# Minibinder variants against an Agrococcus DUF1801 protein

The binder covered a mixed surface on the DUF1801 domain-containing protein from Agrococcus: strands bearing tyrosine, lysine and threonine, loops carrying histidines and arginines, and helices with both acidic and basic side chains.

Target sequence: MADLDAVAARLTALLDRYRPELVDGAIHGVPAWVWPGATGHDYFAALKRNRADVGVYLIIMDRYPDDLALASPPLQARRTGRATLSFRALDDELERELAGLLDRLLVRYRAEHGG

Starting minibinder, 94 residues: MEERARRAVREDREVLRRLREFFSPEELRRRLEELIRAYERILERAKEAIEELKKNEEFRKSPEGQAIINAYVESDVEVDVKISRIRLLLRRLR

Folding the sequences together gives this model.
């Protein structure tokens, strides 16, 4: 029963909260949020609307795996790869948990860029 | 939470310490940079292959083709993870 366009819009809004600290980028043809001046593989997040889900790609999550481990089981269950979360639906609780995860990971990412 | 960040730094230092038993700092830098370039070549070849497949409209529009395109994106993200880890090691060498 998921409206994937609505899911993608909500996820985009979460990531856009970090603008203008993070700027526009792209990875593998997918839009990304990156540190100013960062090169290709050094993105904070990327987001792809697929046919059956919305994928969020977070390199920093693989580097700091304990931050996801602090999240609720439903958010942990969205992980489909080392740096990949998959969303078929997004309720308010899941969104709140994801917002918290993204905030924690941004602290890590910012620190790696001297911020 | 800061304990997790400190653990990551300790693990990088331990990996570098073990590698330094076999390589000078300059040689280790060169070899890690070479490894990044090898992964970058894999990404370039995958990009060339998927762009060639995308030229076929039937492939691109099909559910099977979209699944393959998504698999390539996710596979490339996993290579990004490897490059990212090697770059952190290079930063720690300084």
């Amino acid at each position: 029963m998921a409206d994937l366009d609505a899911v993608a819009a909500r996820l985009t809004a979460l990531l856009d909260r970090y603008r203008p600290e993070l700027v526009d980028g792209a990875i593998h043809g997918v839009p990304a949020w990156v540190w100013p001046g960062a090169t290709g593989h050094d993105y904070f997040a990327a987001l792809k609307r697929n046919r059956a889900d919305v994928g969020v790609y977070l390199i920093i999550m693989d580097r700091y795996p304990d931050d996801l481990a602090l999240a609720s089981p439903p958010l942990q269950a969205r992980r489909t790869g080392r740096a990949t979360l998959s969303f078929r639906a997004l309720d308010d609780e899941l969104e709140r948990e994801l917002a918290g995860l993204l905030d924690r990971l941004l602290v890590r990412y910012r620190a790696e860029h001297g911020g | 939470m800061e304990e997790r960040a400190r653990r990551a730094v300790r693990e990088d230092r331990e990996v570098l310490r073990r590698l330094r038993e076999f390589f000078s700092p300059e040689e280790l830098r060169r070899r890690l940079e070479e490894l990044i370039r090898a992964y970058e070549r894999i990404l370039e070849r995958a990009k060339e292959a998927i762009e060639e497949l995308k030229k076929n409209e039937e492939f691109r529009k099909s559910p099977e083709g979209q699944a393959i395109i998504n698999a390539y994106v996710e596979s490339d993200v996993e290579v990004d993870v490897k490059i990212s880890r090697i770059r952190l090691l290079l930063r720690r060498l300084r």

All structures and binding effects here are model predictions, and experiments might show something different.

At the start, binder helix 4 supplied most of the contacts, running from target Asn50 past Tyr57 and His41 to Arg63. The binder's N-terminal end lay near target Asp66 and Arg108. Each design was made from the current lead, the best sequence up to that point.

## Design 1: A5I and D80F

With A5I and D80F in place, the current lead remained by far the better predicted binder. Ala5 in binder helix 1 had only grazed target Tyr64 and Arg108, whereas Asp80 in helix 4 had hydrogen-bonded to target His28, His41 and Tyr43. The variant could not be placed reliably. A phenylalanine side chain cannot make those bonds, which suggested a cause, although the mutations were not separated.

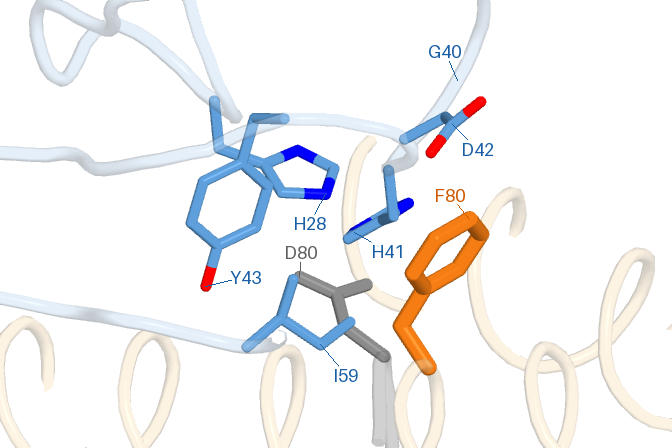
D80F, with the old side chain in gray, the new one in orange, and target residues including His28, His41 and Tyr43 in blue. The close-ups each come from a single predicted structure, whose polar contacts are dashed; the text follows the consensus of the predictions, so the two can differ.

## Design 2: E78A

The takeaway for E78A was that predicted binding deteriorated sharply. Glu78 in binder helix 4 had made only glancing contact with target Gly81 and Arg82, yet the alanine variant had no dependable binding mode. Losing a polar side chain beside that loop may have mattered, but the contacts did not explain so large a drop.

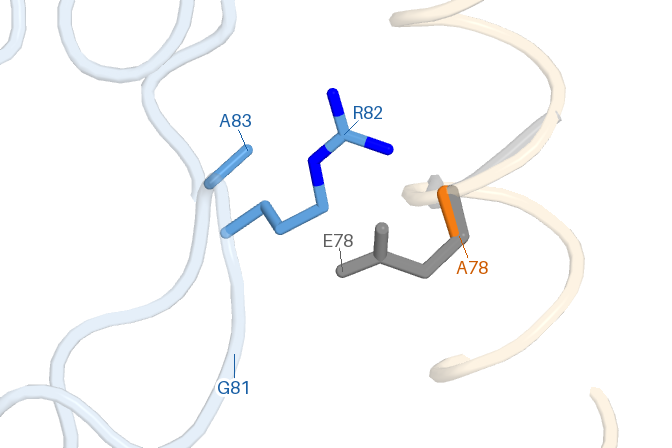
E78A laid onto the earlier design's pose, beside target Gly81, Arg82 and Ala83.

## Design 3: E40R and P63A

The thing to know about E40R with P63A was that it greatly weakened the modelled interaction. Binder Glu40 in helix 2 had brushed target His41, and binder Pro63 in helix 4 had brushed target Arg51. No trustworthy complex emerged. The charge reversal or an altered start to helix 4 could have been responsible, but such marginal contacts offered little evidence.

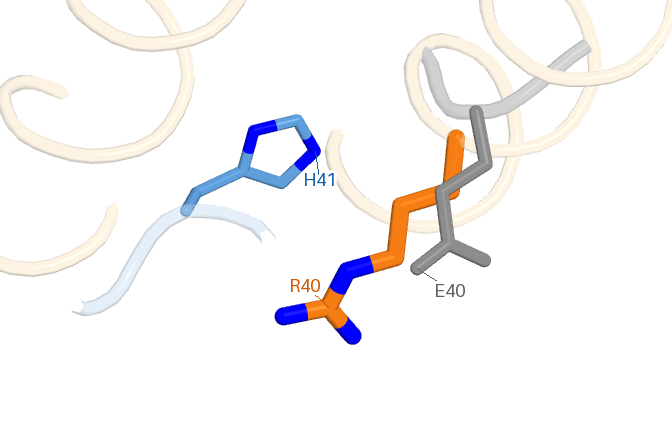
E40R beside target His41.

## Design 4: E78V

Once E78V was introduced, the current lead was predicted to be much the better binder. Valine replaced the binder glutamate at the edge of target Gly81 and Arg82, and the placement became uncertain. Valine is a poor helix former, but helix-friendly alanine had also fared badly, so lost polarity seemed the likelier shared cause.

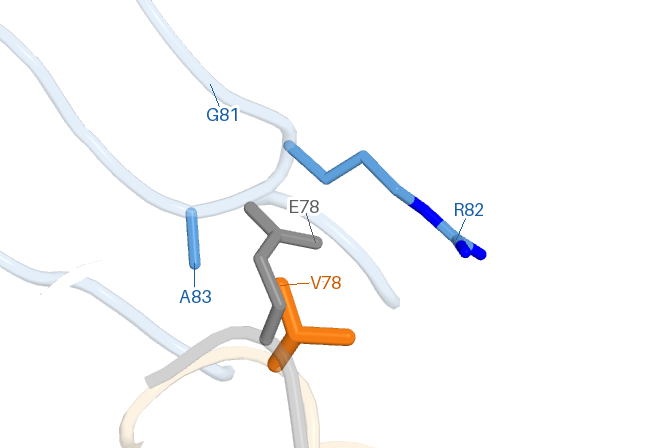
E78V laid onto the earlier design's pose, near target Gly81, Arg82 and Ala83.

## Design 5: E2D and N70D

For E2D with N70D, the takeaway was that predicted binding improved. In the binder's N-terminal loop, Glu2 had lacked a steady partner, while Asp2 formed a salt bridge with target Arg108 and packed against it and Val107. In binder helix 4, Asn70 had hydrogen-bonded to target Asn50. Asp70 rested against that residue, formed a salt bridge with target Lys48 and hydrogen-bonded to the backbone of target Arg51.

Both short carboxylates appeared to suit their basic surroundings. Nearby, binder Arg4 lost its salt bridge with target Asp66 and came close to target Arg108. This design became the current lead.

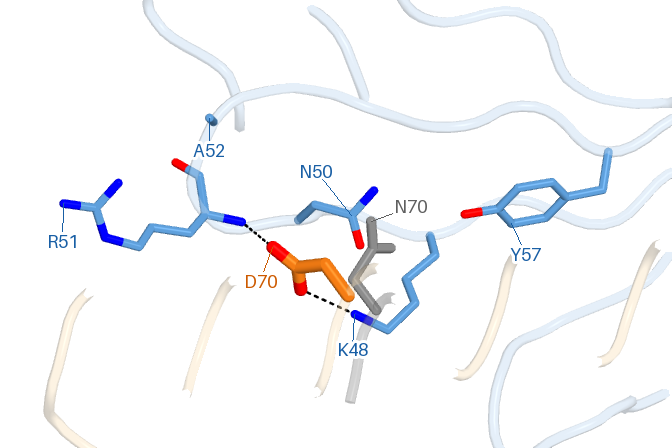
N70D among target Lys48, Asn50, Arg51 and Tyr57.

## Design 6: D70N and L88M

The point to note about D70N with L88M was that it weakened the predicted interaction. Back as asparagine, binder residue 70 lost its bonds to target Lys48 and Arg51 and only skimmed Asn50 and Tyr57. Farther along helix 4, Leu88 had packed against target Arg63, whereas Met88 lay against target Glu112. The result fitted a need for charge at position 70, though methionine may have contributed.

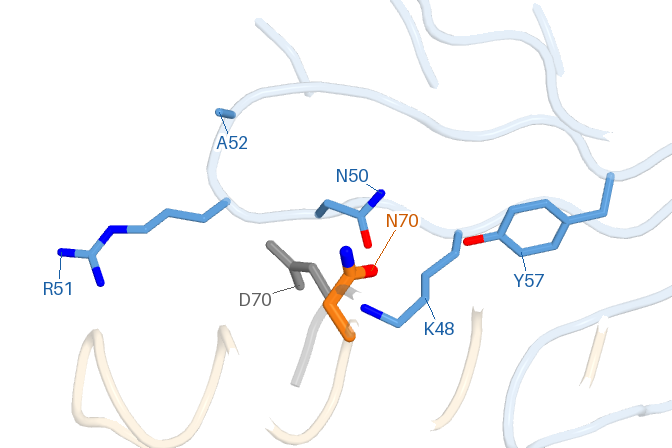
D70N with target Lys48, Asn50, Arg51 and Tyr57.

## Design 7: A8I and I83E

Introducing A8I and I83E left the current lead far ahead in predicted binding. Ala8 in binder helix 1 had sat against target Tyr64, and Ile83 in helix 4 against target His41. The variant's position was too uncertain to assign new contacts. Crowding at position 8 and the loss of hydrophobic packing at position 83 were both plausible causes.

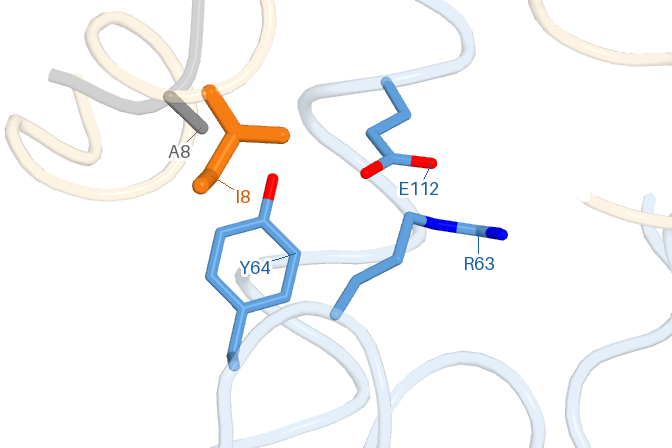
A8I near target Arg63, Tyr64 and Glu112.

## Design 8: D2L and I83T

The upshot of D2L with I83T was a steep fall in computed binding, with no reliable complex. Leucine could not keep binder Asp2's salt bridge to target Arg108, and threonine offered target His41 less nonpolar surface than binder Ile83 had. Both substitutions at position 83 had now accompanied large losses, but each came with another mutation.

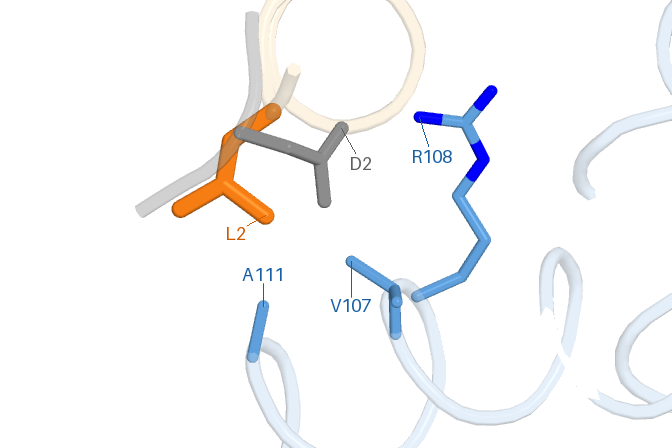
D2L beside target Val107, Arg108 and Ala111.

## Design 9: V81L and S84G

What mattered about V81L with S84G was that it severely weakened the modelled interaction. In binder helix 4, Val81 had packed against target Ile59 and Asp62, while Ser84 had lightly touched target His41, Asp42 and Ile59. No convincing arrangement was found for the variant. Leucine may have been too large for the space, or glycine may have loosened the helix.

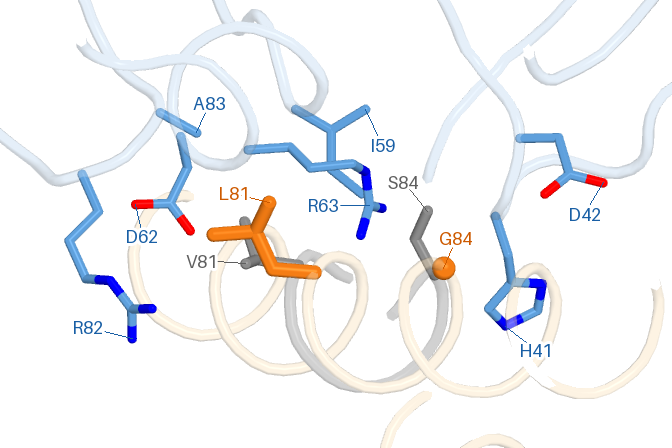
V81L and S84G with target His41, Asp42, Ile59, Asp62 and Arg63.

## Design 10: R4S

With R4S in place, the current lead was outperformed in predicted binding. Arg4 in binder helix 1 had packed against target Tyr64 and Arg108 and formed a salt bridge with Asp67, but it also held a positive charge close to Arg108. Ser4 only grazed target Tyr64, Asp66 and Arg108. Relief of that repulsion apparently outweighed the lost contacts, and R4S was carried forward.

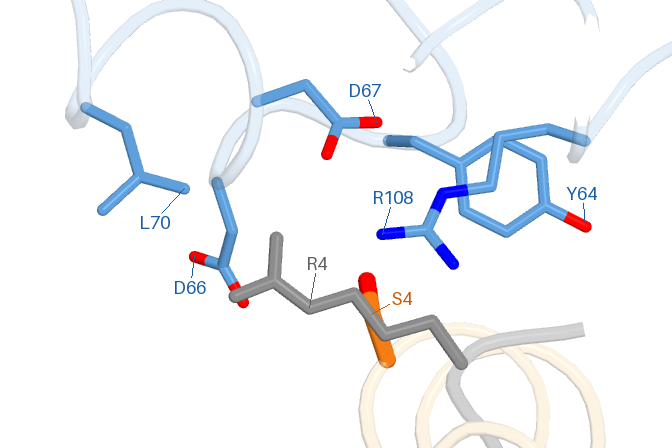
R4S among target Tyr64, Asp66, Asp67 and Arg108.

## Design 11: A5L

The takeaway for A5L was that predicted binding held about steady. Ala5 in binder helix 1 had scarcely reached target Tyr64 and Arg108, while leucine packed against Tyr64. The site seemed to have room for a larger hydrophobic side chain without rewarding it, and the current lead kept alanine.

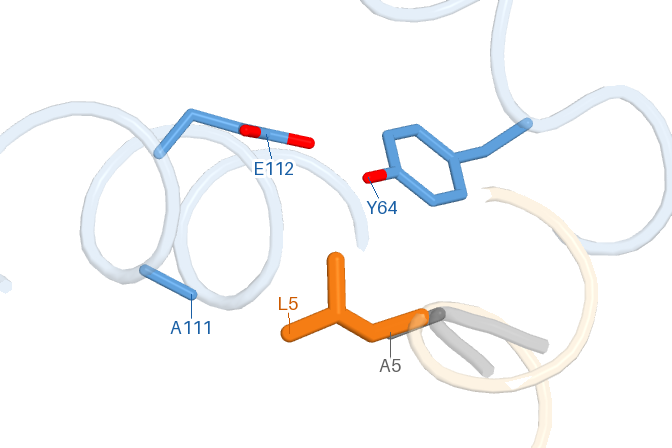
A5L near target Tyr64, Ala111 and Glu112.

## Design 12: D76A and L88A

The thing to know about D76A with L88A, both in binder helix 4, was that it strengthened the predicted interaction. Asp76 had hydrogen-bonded to and packed against target His28, and Ala76 kept only the packing. Ala88 barely reached target Arg63, on which Leu88 had rested. Binder Arg85 gained a hydrogen bond to the backbone of target Asp62, although binder Glu78 lost one to the backbone of target Arg82 and some like charges drew closer.

Small, helix-favoring alanines may have let the helix settle better, but neither could be credited alone. Both passed into the current lead.

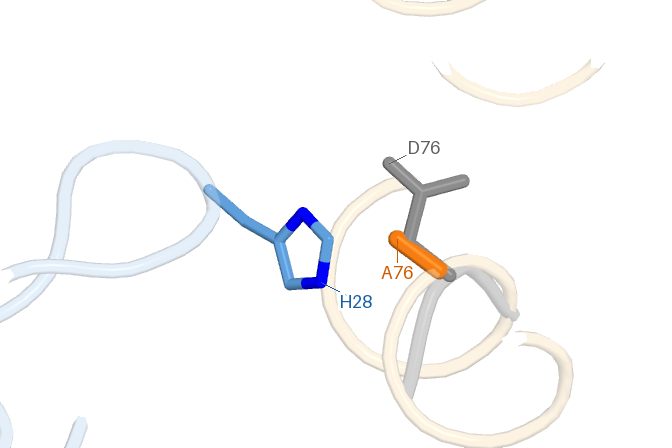
D76A beside target His28.

## Design 13: L43H and E74Y

After L43H and E74Y went in, the current lead remained the better predicted binder. His43 in binder helix 2 lay against target His28, as leucine had. In helix 4, Tyr74 kept Glu74's packing against target Thr84, added Gly81 and hydrogen-bonded to the backbone of target Thr80. However, binder Arg85 lost its bond to the backbone of target Asp62. Local gains may thus have come at a cost farther along the helix, though the contacts did not settle the cause.

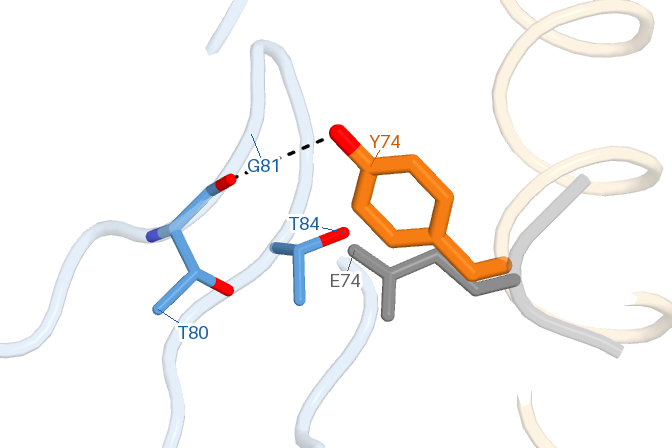
E74Y with target Thr80, Gly81 and Thr84.

## Design 14: D2Y and D70N

For D2Y with D70N, the upshot was that modelled binding deteriorated. Binder Tyr2 and Asn70 merely brushed target Arg108 and Lys48, respectively, where the aspartates had formed salt bridges. The bond to the backbone of target Arg51 also disappeared. A new salt bridge from binder Arg87 to target Asp42 evidently did not compensate, which supported keeping the aspartates.

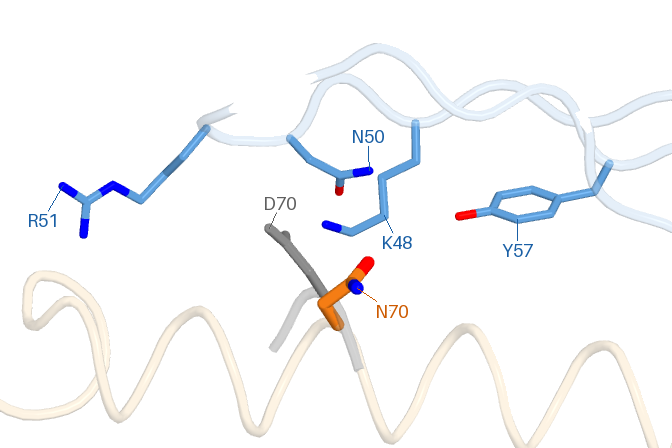
D70N near target Lys48, Asn50, Arg51 and Tyr57.

## Design 15: D80M

The point about D80M was that it greatly weakened the predicted interaction. Binder Met80 still packed against target His28, His41 and Tyr43 and also reached Ile27, but all of Asp80's hydrogen bonds were gone. Binder Asp70 also lost its hold on target Asn50 and Arg51. This lone mutation suggested that added packing could not replace polar bonding at this site.

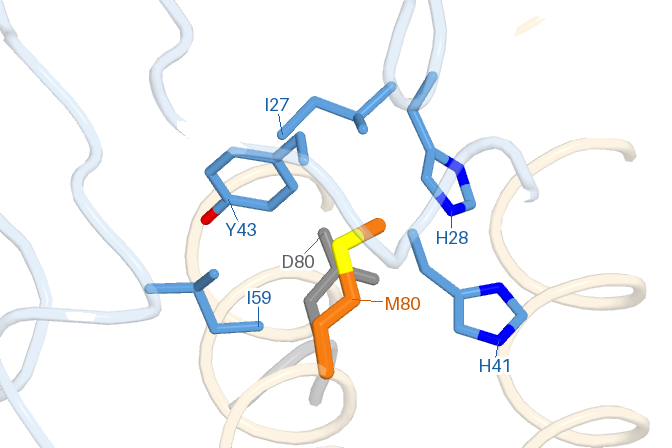
D80M among target Ile27, His28, His41 and Tyr43.

## Design 16: D80Y

With D80Y introduced, the current lead was expected to bind far better, and the variant had no credible bound position. Tyrosine can hydrogen-bond, but its hydroxyl is neutral and sits beyond a bulky ring. It probably could not meet target His28, His41 and Tyr43 as the binder's compact Asp80 had.

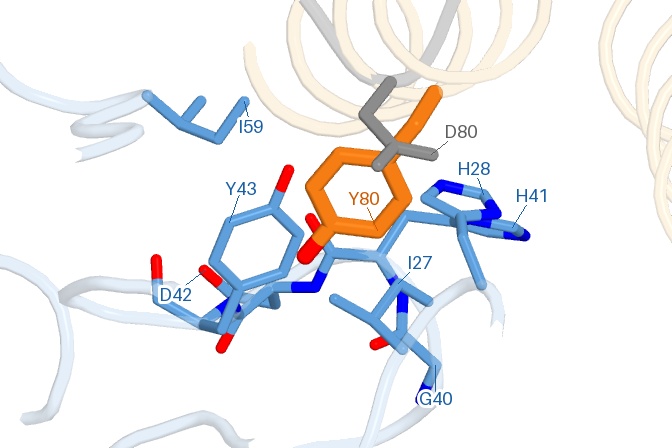
D80Y laid onto the earlier design's pose, with target His28, His41, Tyr43 and Ile59.

## Design 17: V77S

The takeaway for V77S was that predicted binding deteriorated heavily. Ser77 in binder helix 4 still touched target Tyr57, as valine had, so the contacts alone did not explain the loss. A small polar side chain probably covered the aromatic ring less well and paid a price for burying its hydroxyl.

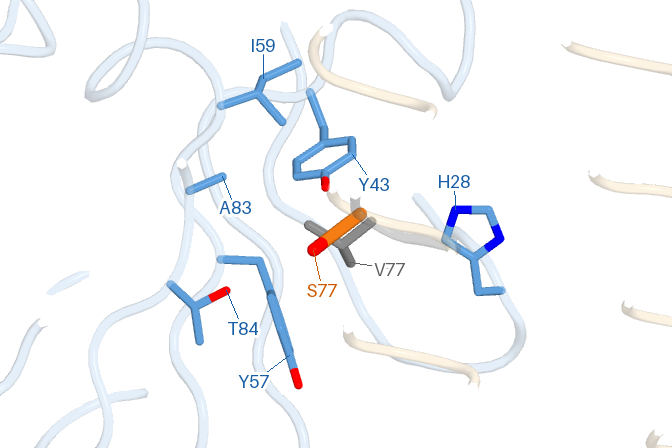
V77S with target Tyr43, Tyr57, Ile59 and Thr84.

## Design 18: E78N

The thing to know about E78N was that it left the predicted interaction essentially unchanged. Binder Glu78 had skimmed target Gly81 through Thr84, and Asn78 made no steady contact. Negative charge therefore seemed dispensable here. Polarity might explain why asparagine was tolerated when alanine and valine were not, although those were tried on the starting sequence. The current lead kept glutamate.

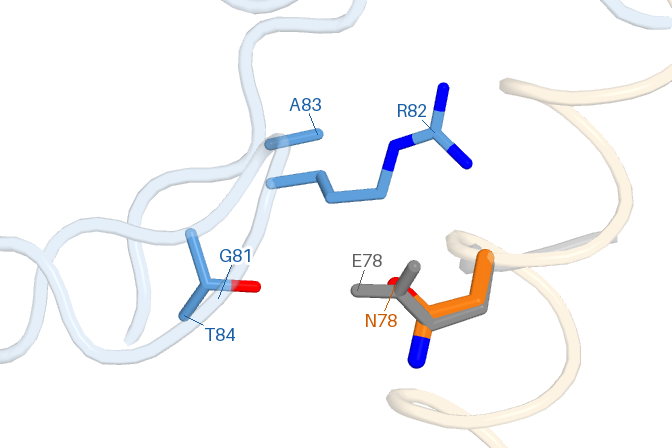
E78N beside target Gly81, Arg82, Ala83 and Thr84.

## The final design

Design 12 ranked best overall. It carried E2D, R4S, N70D, D76A and L88A, had a confidently modelled interface and was predicted to bind far better than the start.

Final sequence: MDESARRAVREDREVLRRLREFFSPEELRRRLEELIRAYERILERAKEAIEELKKNEEFRKSPEGQAIIDAYVESAVEVDVKISRIRALLRRLR

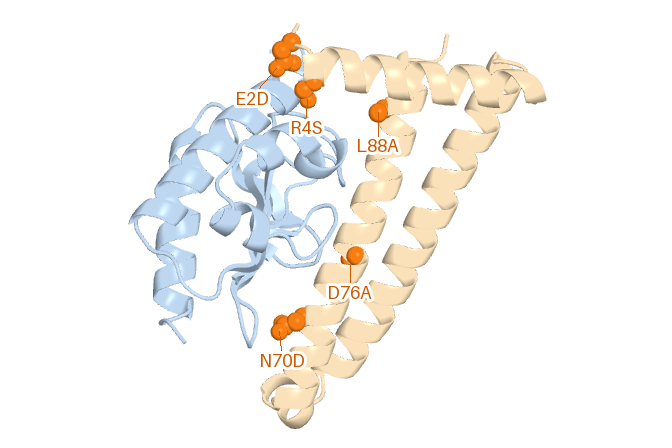
The whole final complex, with the target in pale blue, the binder in pale orange and the side chains that differ from the start as orange spheres.

## What this target wanted from a binder

The predictions favored a helix anchored by a compact acid and a hydrophobic neighbor: binder Asp80 hydrogen-bonding to target His28, His41 and Tyr43, and binder Val77 against target Tyr57. Single mutations supported both. Paired mutations gave less direct support to binder Asp70 facing target Lys48, Asp2 facing target Arg108, Ile83 against target His41 and Val81 against target Asp62.

Small side chains were favored at binder position 4 and, jointly, at 76 and 88, while position 78 fared best with a polar one. The predictions argued against bulky neutral residues at binder position 80, serine at 77, removal of the aspartates at 2 and 70, and a positive charge beside target Arg108. Extra contact alone, as with binder Leu5 or Met80, brought no predicted gain.